Nanobody mutations against an SGNH hydrolase-type esterase

The target is an SGNH hydrolase-type esterase domain-containing protein from Bacillota.

Target sequence: MSEHESYFSSNDTKYIVSGDSISKGVIYDEVRSRYIILEENYVSLLQSKLKGGIRNTARFGNTLMKGMGNLRKDVLKDKPNIVLIEYGGNDCDFHWNEIADNPDAEHNPKTDFKMFENILSEAISFLRSQHITPILMSLPPLNADKYFKWVSQSNPIAEQNILKWLGSVTKIYWWQERYNSTILKVSEMTKTPYIDVRGAFLEHPDFTKFLCSDGIHPNKDGHRIIYDKVLSFVEQNHSDLLQDNNRLALQ

Starting nanobody, numbered sequentially along the chain: EVQLVESGGGLVQPGGSLRLSCAASGFTFGLFDMGWFRQAPGQEREFVALIYVRDGKTDYSDSAKGRFTISRDNAKNTVYLQMNSLKPEDTGVYFCAAATPLSMFGDKDQIDYWGQGTQVTVSS

Computed backbone of the complex, before any changes:
């Protein structure tokens, strides 16, 4: 029974995490000089606390549009009860190499701002039409100075050209902020549950300690912040979804 | 316009060597990780070798480790693959690949630019 018909078993609850590299658990490994998938990412930590099963469909580099294509198929096939939606980080991003090559040209984010809002609203409507509960997650803040260095790779010409187009390094943060604001706006307009992981990072005096050297991916400690915030949301709003042993340990 | 032009392929006997080159143009080479993929007939492209732009470290597939060496020359905008101790199973089309450091290079779907490929044939 669902919460109304089969409320004696939350073990049957099916979750999809639909997202990008953050939900995939991607971190930058300084020793290997490459991205790796963190085993103790926030999704894997959540799985140990929930009665039901999580299918993590997140992919490195996913925009919302790409994620929606796969989500529609996964939803129709697997019929999940709950979908956590984590997108925007790639949508608000730019092709920085093209900016470095042609700073006087017009450049647009990977997903048009209005298109991002519209697709997010459509995803929520679709999920609800399938009797699925959507949950939105805000974007962890980024370190604009580190990300600027990352995309320019310490190339003096690329740094000069990107900055010429951008005007100020802080604009990297403001572009992300616009998309985060849109997630909140859509949450309020559609009355969709919203997990404020961005706020959880910002409560720290220096949230940049919880980011990889690329300035945009949460590190291991950053994944713990996301996990704690999502777990707190479940504890406060859906405690019946938690493993009984974990629930007792928290008391 | 972006171009990655491979050269150095050809026919070689088992145990032989080839050196592949990839000349890059139309983009800022110093912003990209560079690498090589290969594709045998009827198979998907598979990762071979990668050299990171940040620090020049390298990574290899299991089949390439110890036999292949990737290098890059930023002054010439060129990446190289030295292939030694070649085996018949190394036969295929070798593609130069470029991706910004915001990628998992081993995932072919995260590659930003591809070359057109050069044929390597290892047969007696």
């Amino acid at each position: 029974m669902s919460e109304h018909e089969s409320y004696f078993s939350s073990n049957d609850t099916k979750y999809i995490v639909s997202g990008d590299s953050i939900s995939k658990g991607v971190i930058y490994d300084e020793v290997r000089s490459r991205y790796i998938i963190l085993e103790e990412n926030y999704v894997s930590l959540l799985q140990s606390k929930l009665k039901g099963g999580i299918r993590n469909t997140a992919r490195f580099g996913n925009t919302l549009m790409k994620g929606m294509g796969n989500l529609r198929k996964d939803v129709l096939k697997d019929k999940p009860n709950i979908v956590l939606i984590e997108y925007g980080g790639n949508d608000c991003d730019f092709h920085w190499n093209e900016i470095a090559d042609n700073p006087d040209a017009e450049h647009n984010p990977k997903t048009d701002f209005k298109m991002f809002e519209n697709i997010l609203s459509e995803a929520i409507s679709f999920l609800r039409s399938q009797h699925i509960t959507p949950i939105l997650m805000s974007l962890p803040p980024l370190n604009a100075d580190k990300y600027f260095k990352w995309v320019s790779q310490s190339n003096p010409i690329a740094e000069q050209n990107i900055l010429k187009w951008l005007g100020s390094v802080t604009k990297i943060y403001w572009w992300q902020e616009r998309y985060n604001s849109t997630i909140l706006k859509v949450s309020e307009m559609t009355k969709t549950p919203y997990i404020d992981v961005r706020g959880a990072f910002l409560e720290h005096p220096d949230f940049t300690k919880f980011l990889c050297s690329d300035g945009i991916h949460p590190n291991k400690d950053g994944h713990r912040i996301i996990y704690d915030k999502v777990l707190s949301f479940v504890e406060q709003n859906h405690s019946d979804l938690l493993q009984d042993n974990n629930r007792l340990a928290l008391q | 316009e972006v171009q990655l032009v491979e050269s150095g392929g050809g026919l070689v006997q088992p145990g032989g060597s080839l050196r592949l080159s990839c000349a890059a143009s139309g983009f800022t080479f110093g912003l990209f990780d560079m690498g090589w993929f290969r594709q045998a007939p009827g198979q998907e492209r598979e990762f071979v070798a990668l050299i990171y732009v940040r620090d020049g470290k390298t990574d290899y597939s299991d089949s390439a480790k110890g036999r292949f060496t990737i290098s890059r020359d930023n002054a010439k905008n060129t990446v190289y693959l030295q292939m030694n101790s070649l085996k018949p199973e190394d036969t295929g089309v070798y593609f130069c690949a470029a991706a910004t450091p915001l990628s998992m290079f081993g995932d072919k779907d995260q590659i930003d630019y591809w070359g057109q490929g050069t044929q390597v044939t290892v047969s007696s």

Every structure and binding outcome described here is computed rather than measured.

In which direction does Q to V at position 110 of the nanobody push predicted binding? Sharply downward. This CDR3 glutamine rests against target F60, whereas the valine variant has no reliable modelled pose. A short, branched, nonpolar side chain may fit poorly here. The starting design remains the current lead.

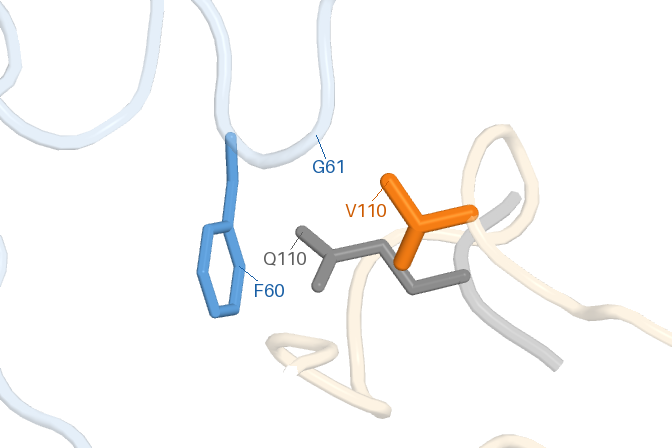
Q to V at position 110, with the old side chain gray, the new one orange, and target F60 and G61 blue. The close-ups each come from a single predicted structure, whose polar contacts are dashed; the text goes by what most predictions agree on, which may be fewer bonds.

Is P to I at position 101 deleterious to predicted binding? Yes, severely. The CDR3 proline lies against target Q153, and with isoleucine the binder cannot be placed with confidence. Proline restricts the backbone, so it may hold the loop in a useful shape.

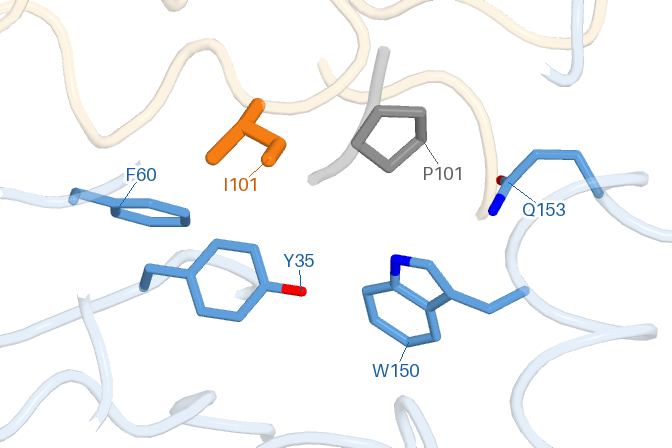
P to I at position 101, overlaid on the earlier pose, with target Y35, F60, W150 and Q153.

Following F to I at position 32 and Q to L at position 110, how does the binder compare with the current lead? It is predicted to bind worse. In CDR1, isoleucine keeps the contact with target N97, while leucine reaches target G61 as well as F60. Polar contacts appear elsewhere, but some packing against target S33, S152 and Q153 is lost. The variant cannot show which mutation is responsible.

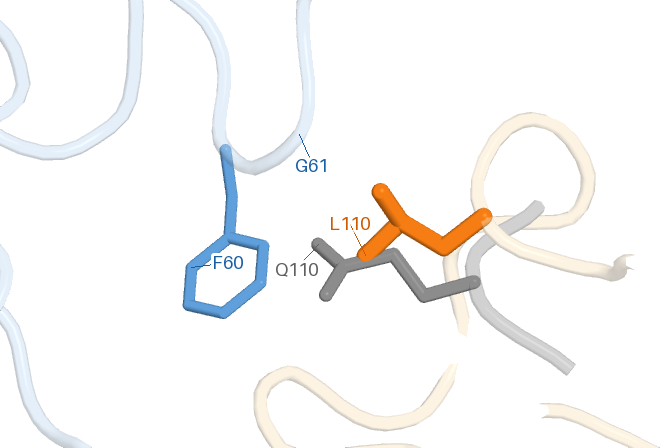
Q to L at position 110, with target F60 and G61.

Which way does S to T at position 103 move predicted binding? Upward, and this variant becomes the current lead. The CDR3 serine grazes target Y35 and F60, and threonine grazes only Y35. Nearby, binder T100 now meets target N97 and the backbone of binder P101 hydrogen-bonds to target W150, although binder R54 loses its salt bridge to target E30. The branched threonine may help by settling the loop.

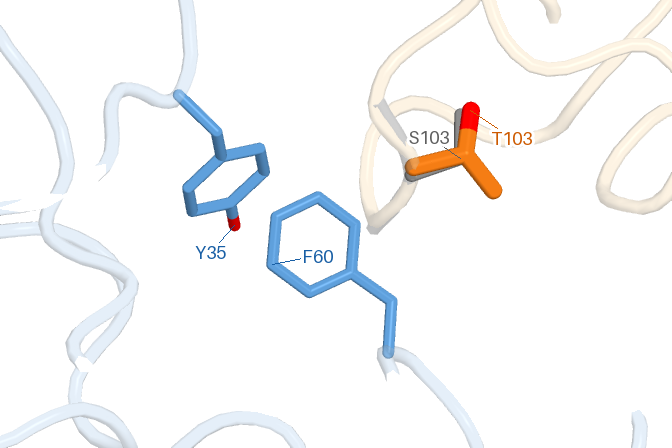
S to T at position 103, with target Y35 and F60.

Are D to N at position 55 and I to Y at position 111 together deleterious? No, they are predicted to be advantageous, and both are carried forward. In CDR2, asparagine drops a negative charge but keeps the hydrogen bond to target S33. Position 111 in CDR3 makes no consistent target contact before or after. Binder L102, M104 and F105 gain packing against target Y35, V26 and R34, respectively, which may explain the benefit, though neither mutation can take sole credit.

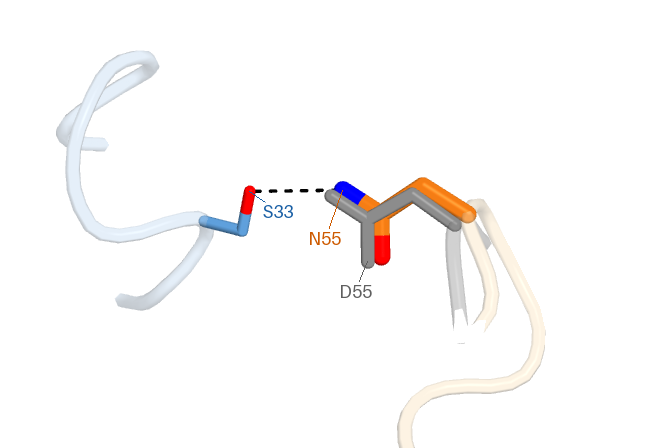
D to N at position 55, with target S33.

After Y to D at position 52 and P to E at position 101, how does binding compare with the current lead? It is predicted to be far worse. The CDR2 tyrosine lies against target R34, while the proline contacts target Q153 and makes a backbone hydrogen bond to W150. The variant has no dependable pose. Losing either ring, or adding negative charge, could be the cause.

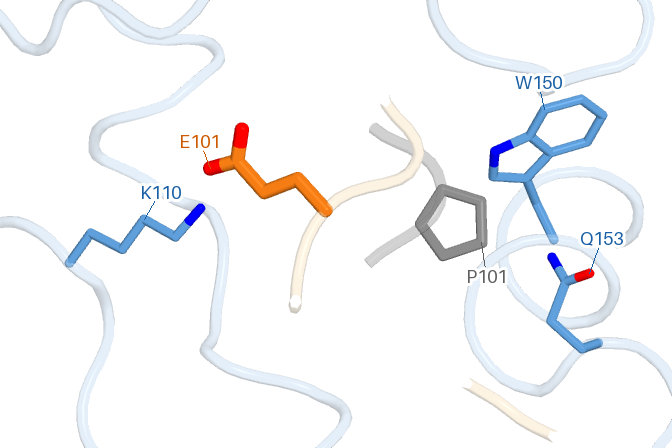
P to E at position 101, overlaid on the earlier pose, with target K110, W150 and Q153.

In which direction does Q to L at position 110, on its own, push predicted binding? Downward. Leucine packs against target F60, which glutamine only brushes in the current lead, but binder T28 loses its backbone hydrogen bond to target D101. Taken with the valine result, this suggests that the position prefers polar glutamine despite the neighboring aromatic ring.

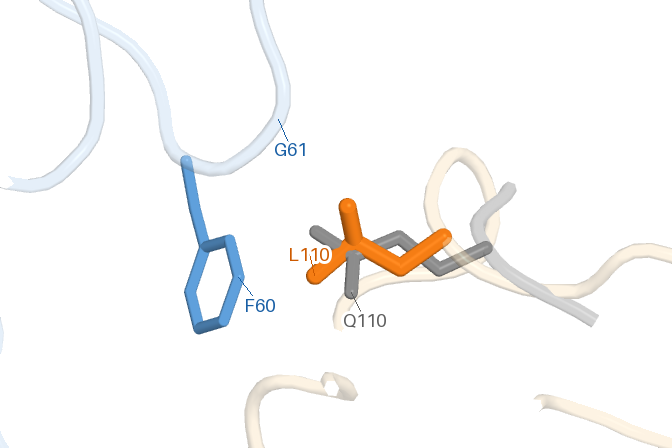
Q to L at position 110, with target F60 and G61.

Does R to S at position 54 harm predicted binding? Yes, greatly. The long CDR2 arginine lies against target W150. Serine gives up that packing and makes a backbone hydrogen bond to target Q153, apparently a poor substitute for contact with the tryptophan.

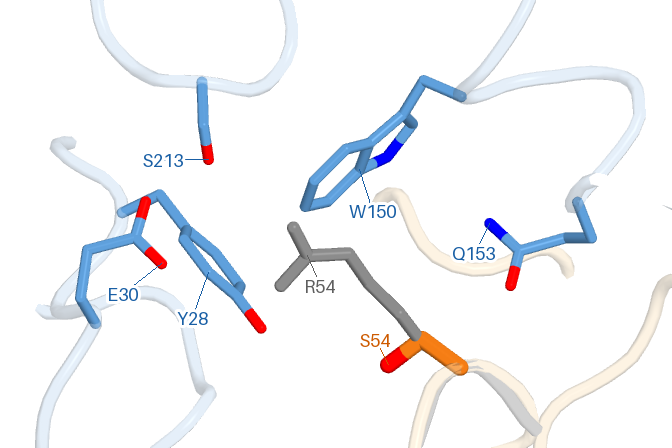
R to S at position 54, with target Y28, E30, W150 and Q153.

Following T to G at position 100, how does the binder fare against the current lead? Its predicted binding is much weaker. The CDR3 threonine presses against target N97, which glycine hardly reaches. Binder P101 and L102 gain other contacts, but L102 loses target W150. Removing the side chain may both cost packing and loosen the loop.

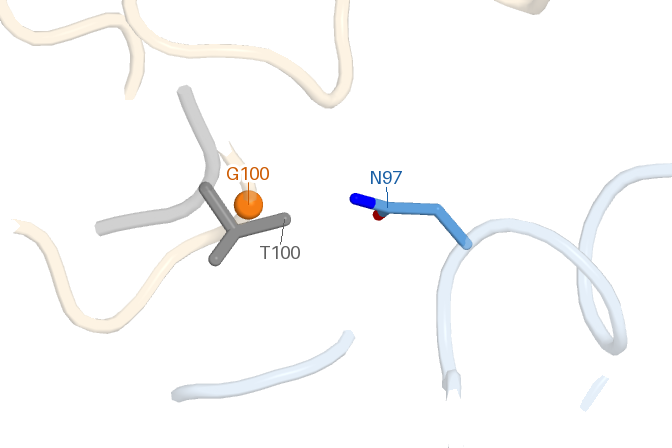
T to G at position 100, with target N97.

Where does L to I at position 102 take predicted binding? Downward. This CDR3 leucine sits among target Y35, Y147 and W150, and isoleucine keeps them all while adding F60. The contacts do not explain the decline, though branching closer to the backbone may suit this aromatic pocket less well.

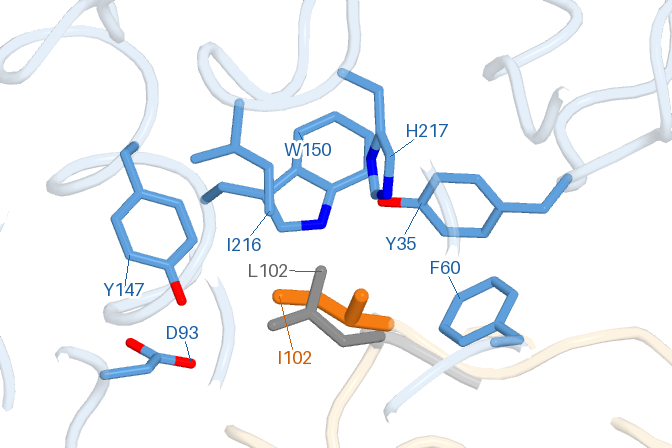
L to I at position 102, with target Y35, F60, Y147, W150 and I216.

Is G to D at position 106 deleterious? No, it improves predicted binding and joins the current lead. Neither residue makes lasting contact with the target, so the contacts offer no explanation. Replacing a flexible glycine might steady CDR3, or the added charge might act at a distance.

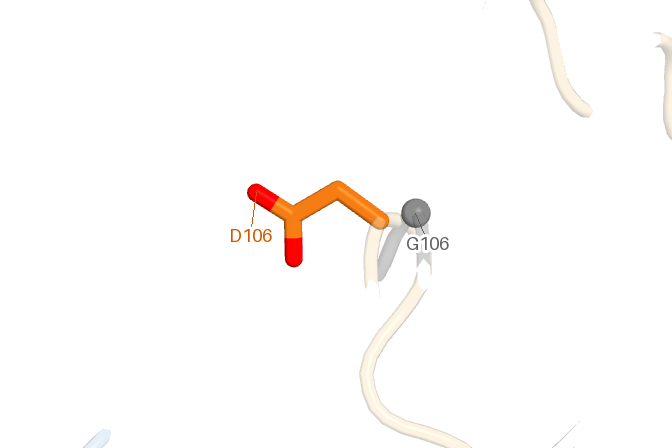
G to D at position 106, with no target residue near enough to draw.

With K to N at position 57, how does the binder compare with the current lead? It is expected to bind comparably, and lysine is retained. Both CDR2 residues hydrogen-bond to target S33, but the shorter asparagine no longer packs against it. Binder D109 gains a salt bridge to target R59, while binder R54 loses a backbone hydrogen bond to target Q153. These changes may roughly cancel.

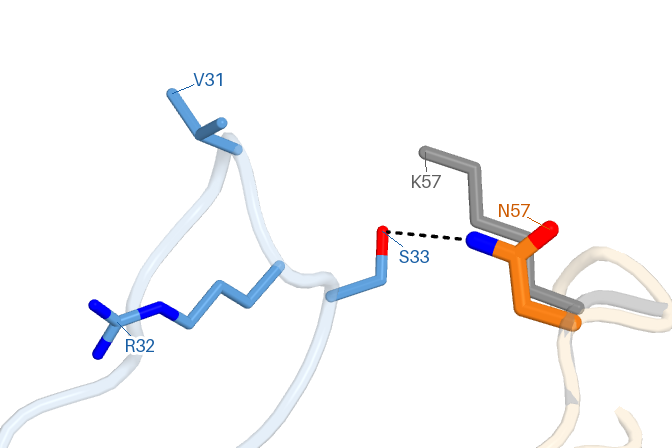
K to N at position 57, with target V31, R32 and S33.

In which direction does F to Y at position 27 shift predicted binding? Downward. Either CDR1 ring only skims target D101. Neighboring binder T28 gains packing on that aspartate but loses its backbone hydrogen bond to it, and binder R54 loses its backbone bond to target Q153. The added hydroxyl may disturb how the loop sits.

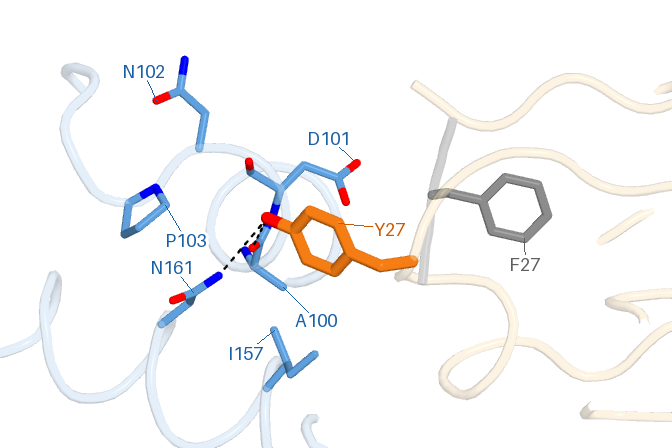
F to Y at position 27, with the old binder overlaid on the new pose near target A100, D101 and I157.

Is Y to S at position 52 detrimental to predicted binding? Yes, strongly. The tyrosine touches target S33 and R34 only lightly in the current lead, yet the serine variant yields no trustworthy pose. Such light contact does not account for the loss, so the ring may instead support the binder's own loops.

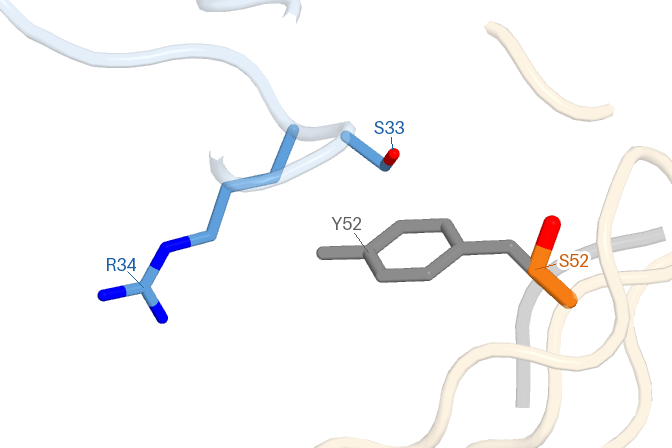
Y to S at position 52, with target S33 and R34.

Following F to K at position 27 and L to F at position 102, how does binding compare with the current lead? It is predicted to be far worse. Lysine lies closer against target D101, and the new phenylalanine adds target F60 and H217 to leucine's contacts. However, binder T28 loses its hydrogen bonds to target D101, and binder F105 loses its packing on target R34. These losses may outweigh the gains, but the mutations' effects cannot be separated.

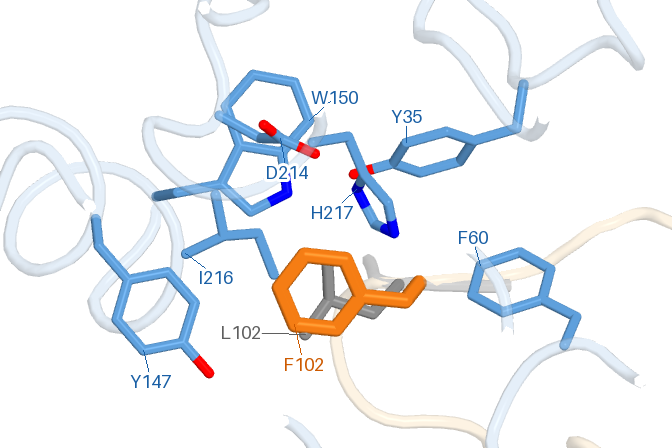
L to F at position 102, with target Y35, F60, Y147, W150, I216 and H217.

Which way do Y to N at position 52 and K to R at position 57 together push predicted binding? Downward. Asparagine replaces tyrosine's light contacts with a hydrogen bond to the backbone of target S33. Arginine still rests on S33 but moves its hydrogen bond to the backbone of target V31, and binder R54 loses its backbone bond to target Q153. The missing ring is a plausible cause, though this variant does not isolate it.

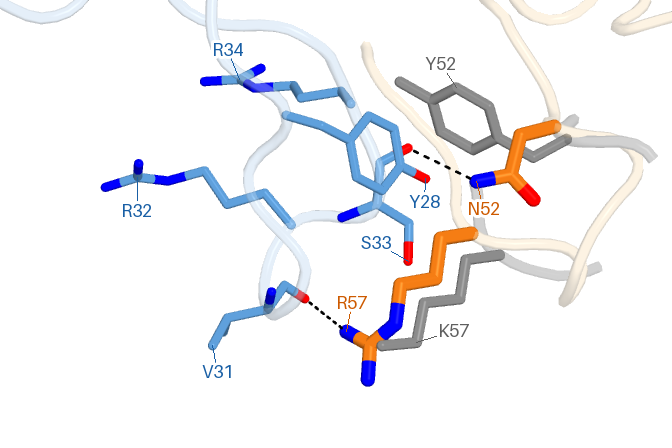
Y to N at position 52 and K to R at position 57, with target V31, R32, S33 and R34.

The best design combines D to N at position 55, S to T at position 103, G to D at position 106 and I to Y at position 111. It is predicted to bind far better than the starting nanobody, with a confidently modelled interface.

Final sequence: EVQLVESGGGLVQPGGSLRLSCAASGFTFGLFDMGWFRQAPGQEREFVALIYVRNGKTDYSDSAKGRFTISRDNAKNTVYLQMNSLKPEDTGVYFCAAATPLTMFDDKDQYDYWGQGTQVTVSS

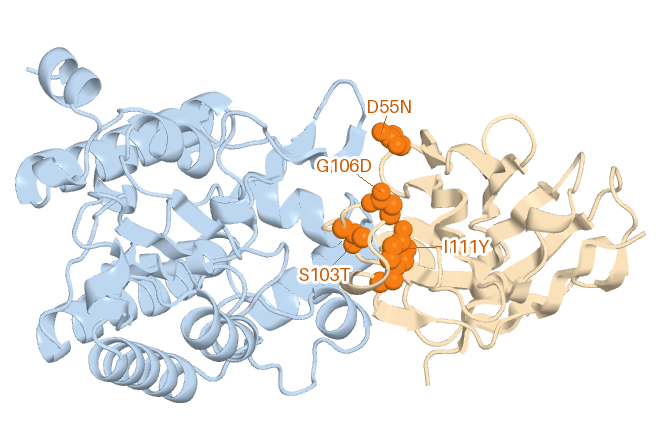
The whole final complex, with the target pale blue, the binder pale orange and the mutated side chains as orange spheres.

The predictions favor a binder whose CDR3 covers the target's aromatic surface. Binder L102 fits among target Y35, Y147, W150 and I216, and binder M104 spans target V26, Y35, I36, I37 and F60. Around them, the preferred binder residues are threonine at 100 and 103, proline at 101, aspartate at 106 and polar glutamine at 110, with N55 and Y111 supported only as a pair.

In the other loops, the predictions favor phenylalanine at 27, binder T28 hydrogen-bonded to target D101, an aromatic tyrosine at 52 and a long arginine at 54 against target W150. Polar residues at 55 and 57 bond to target S33, with lysine or asparagine serving at 57, and binder D59 pairs with target R34. The changes to avoid are shrinking binder positions 52, 54 or 100, replacing the proline at 101, and putting isoleucine at 102 or valine or leucine at 110. Extra contacts alone are a poor guide to better predicted binding.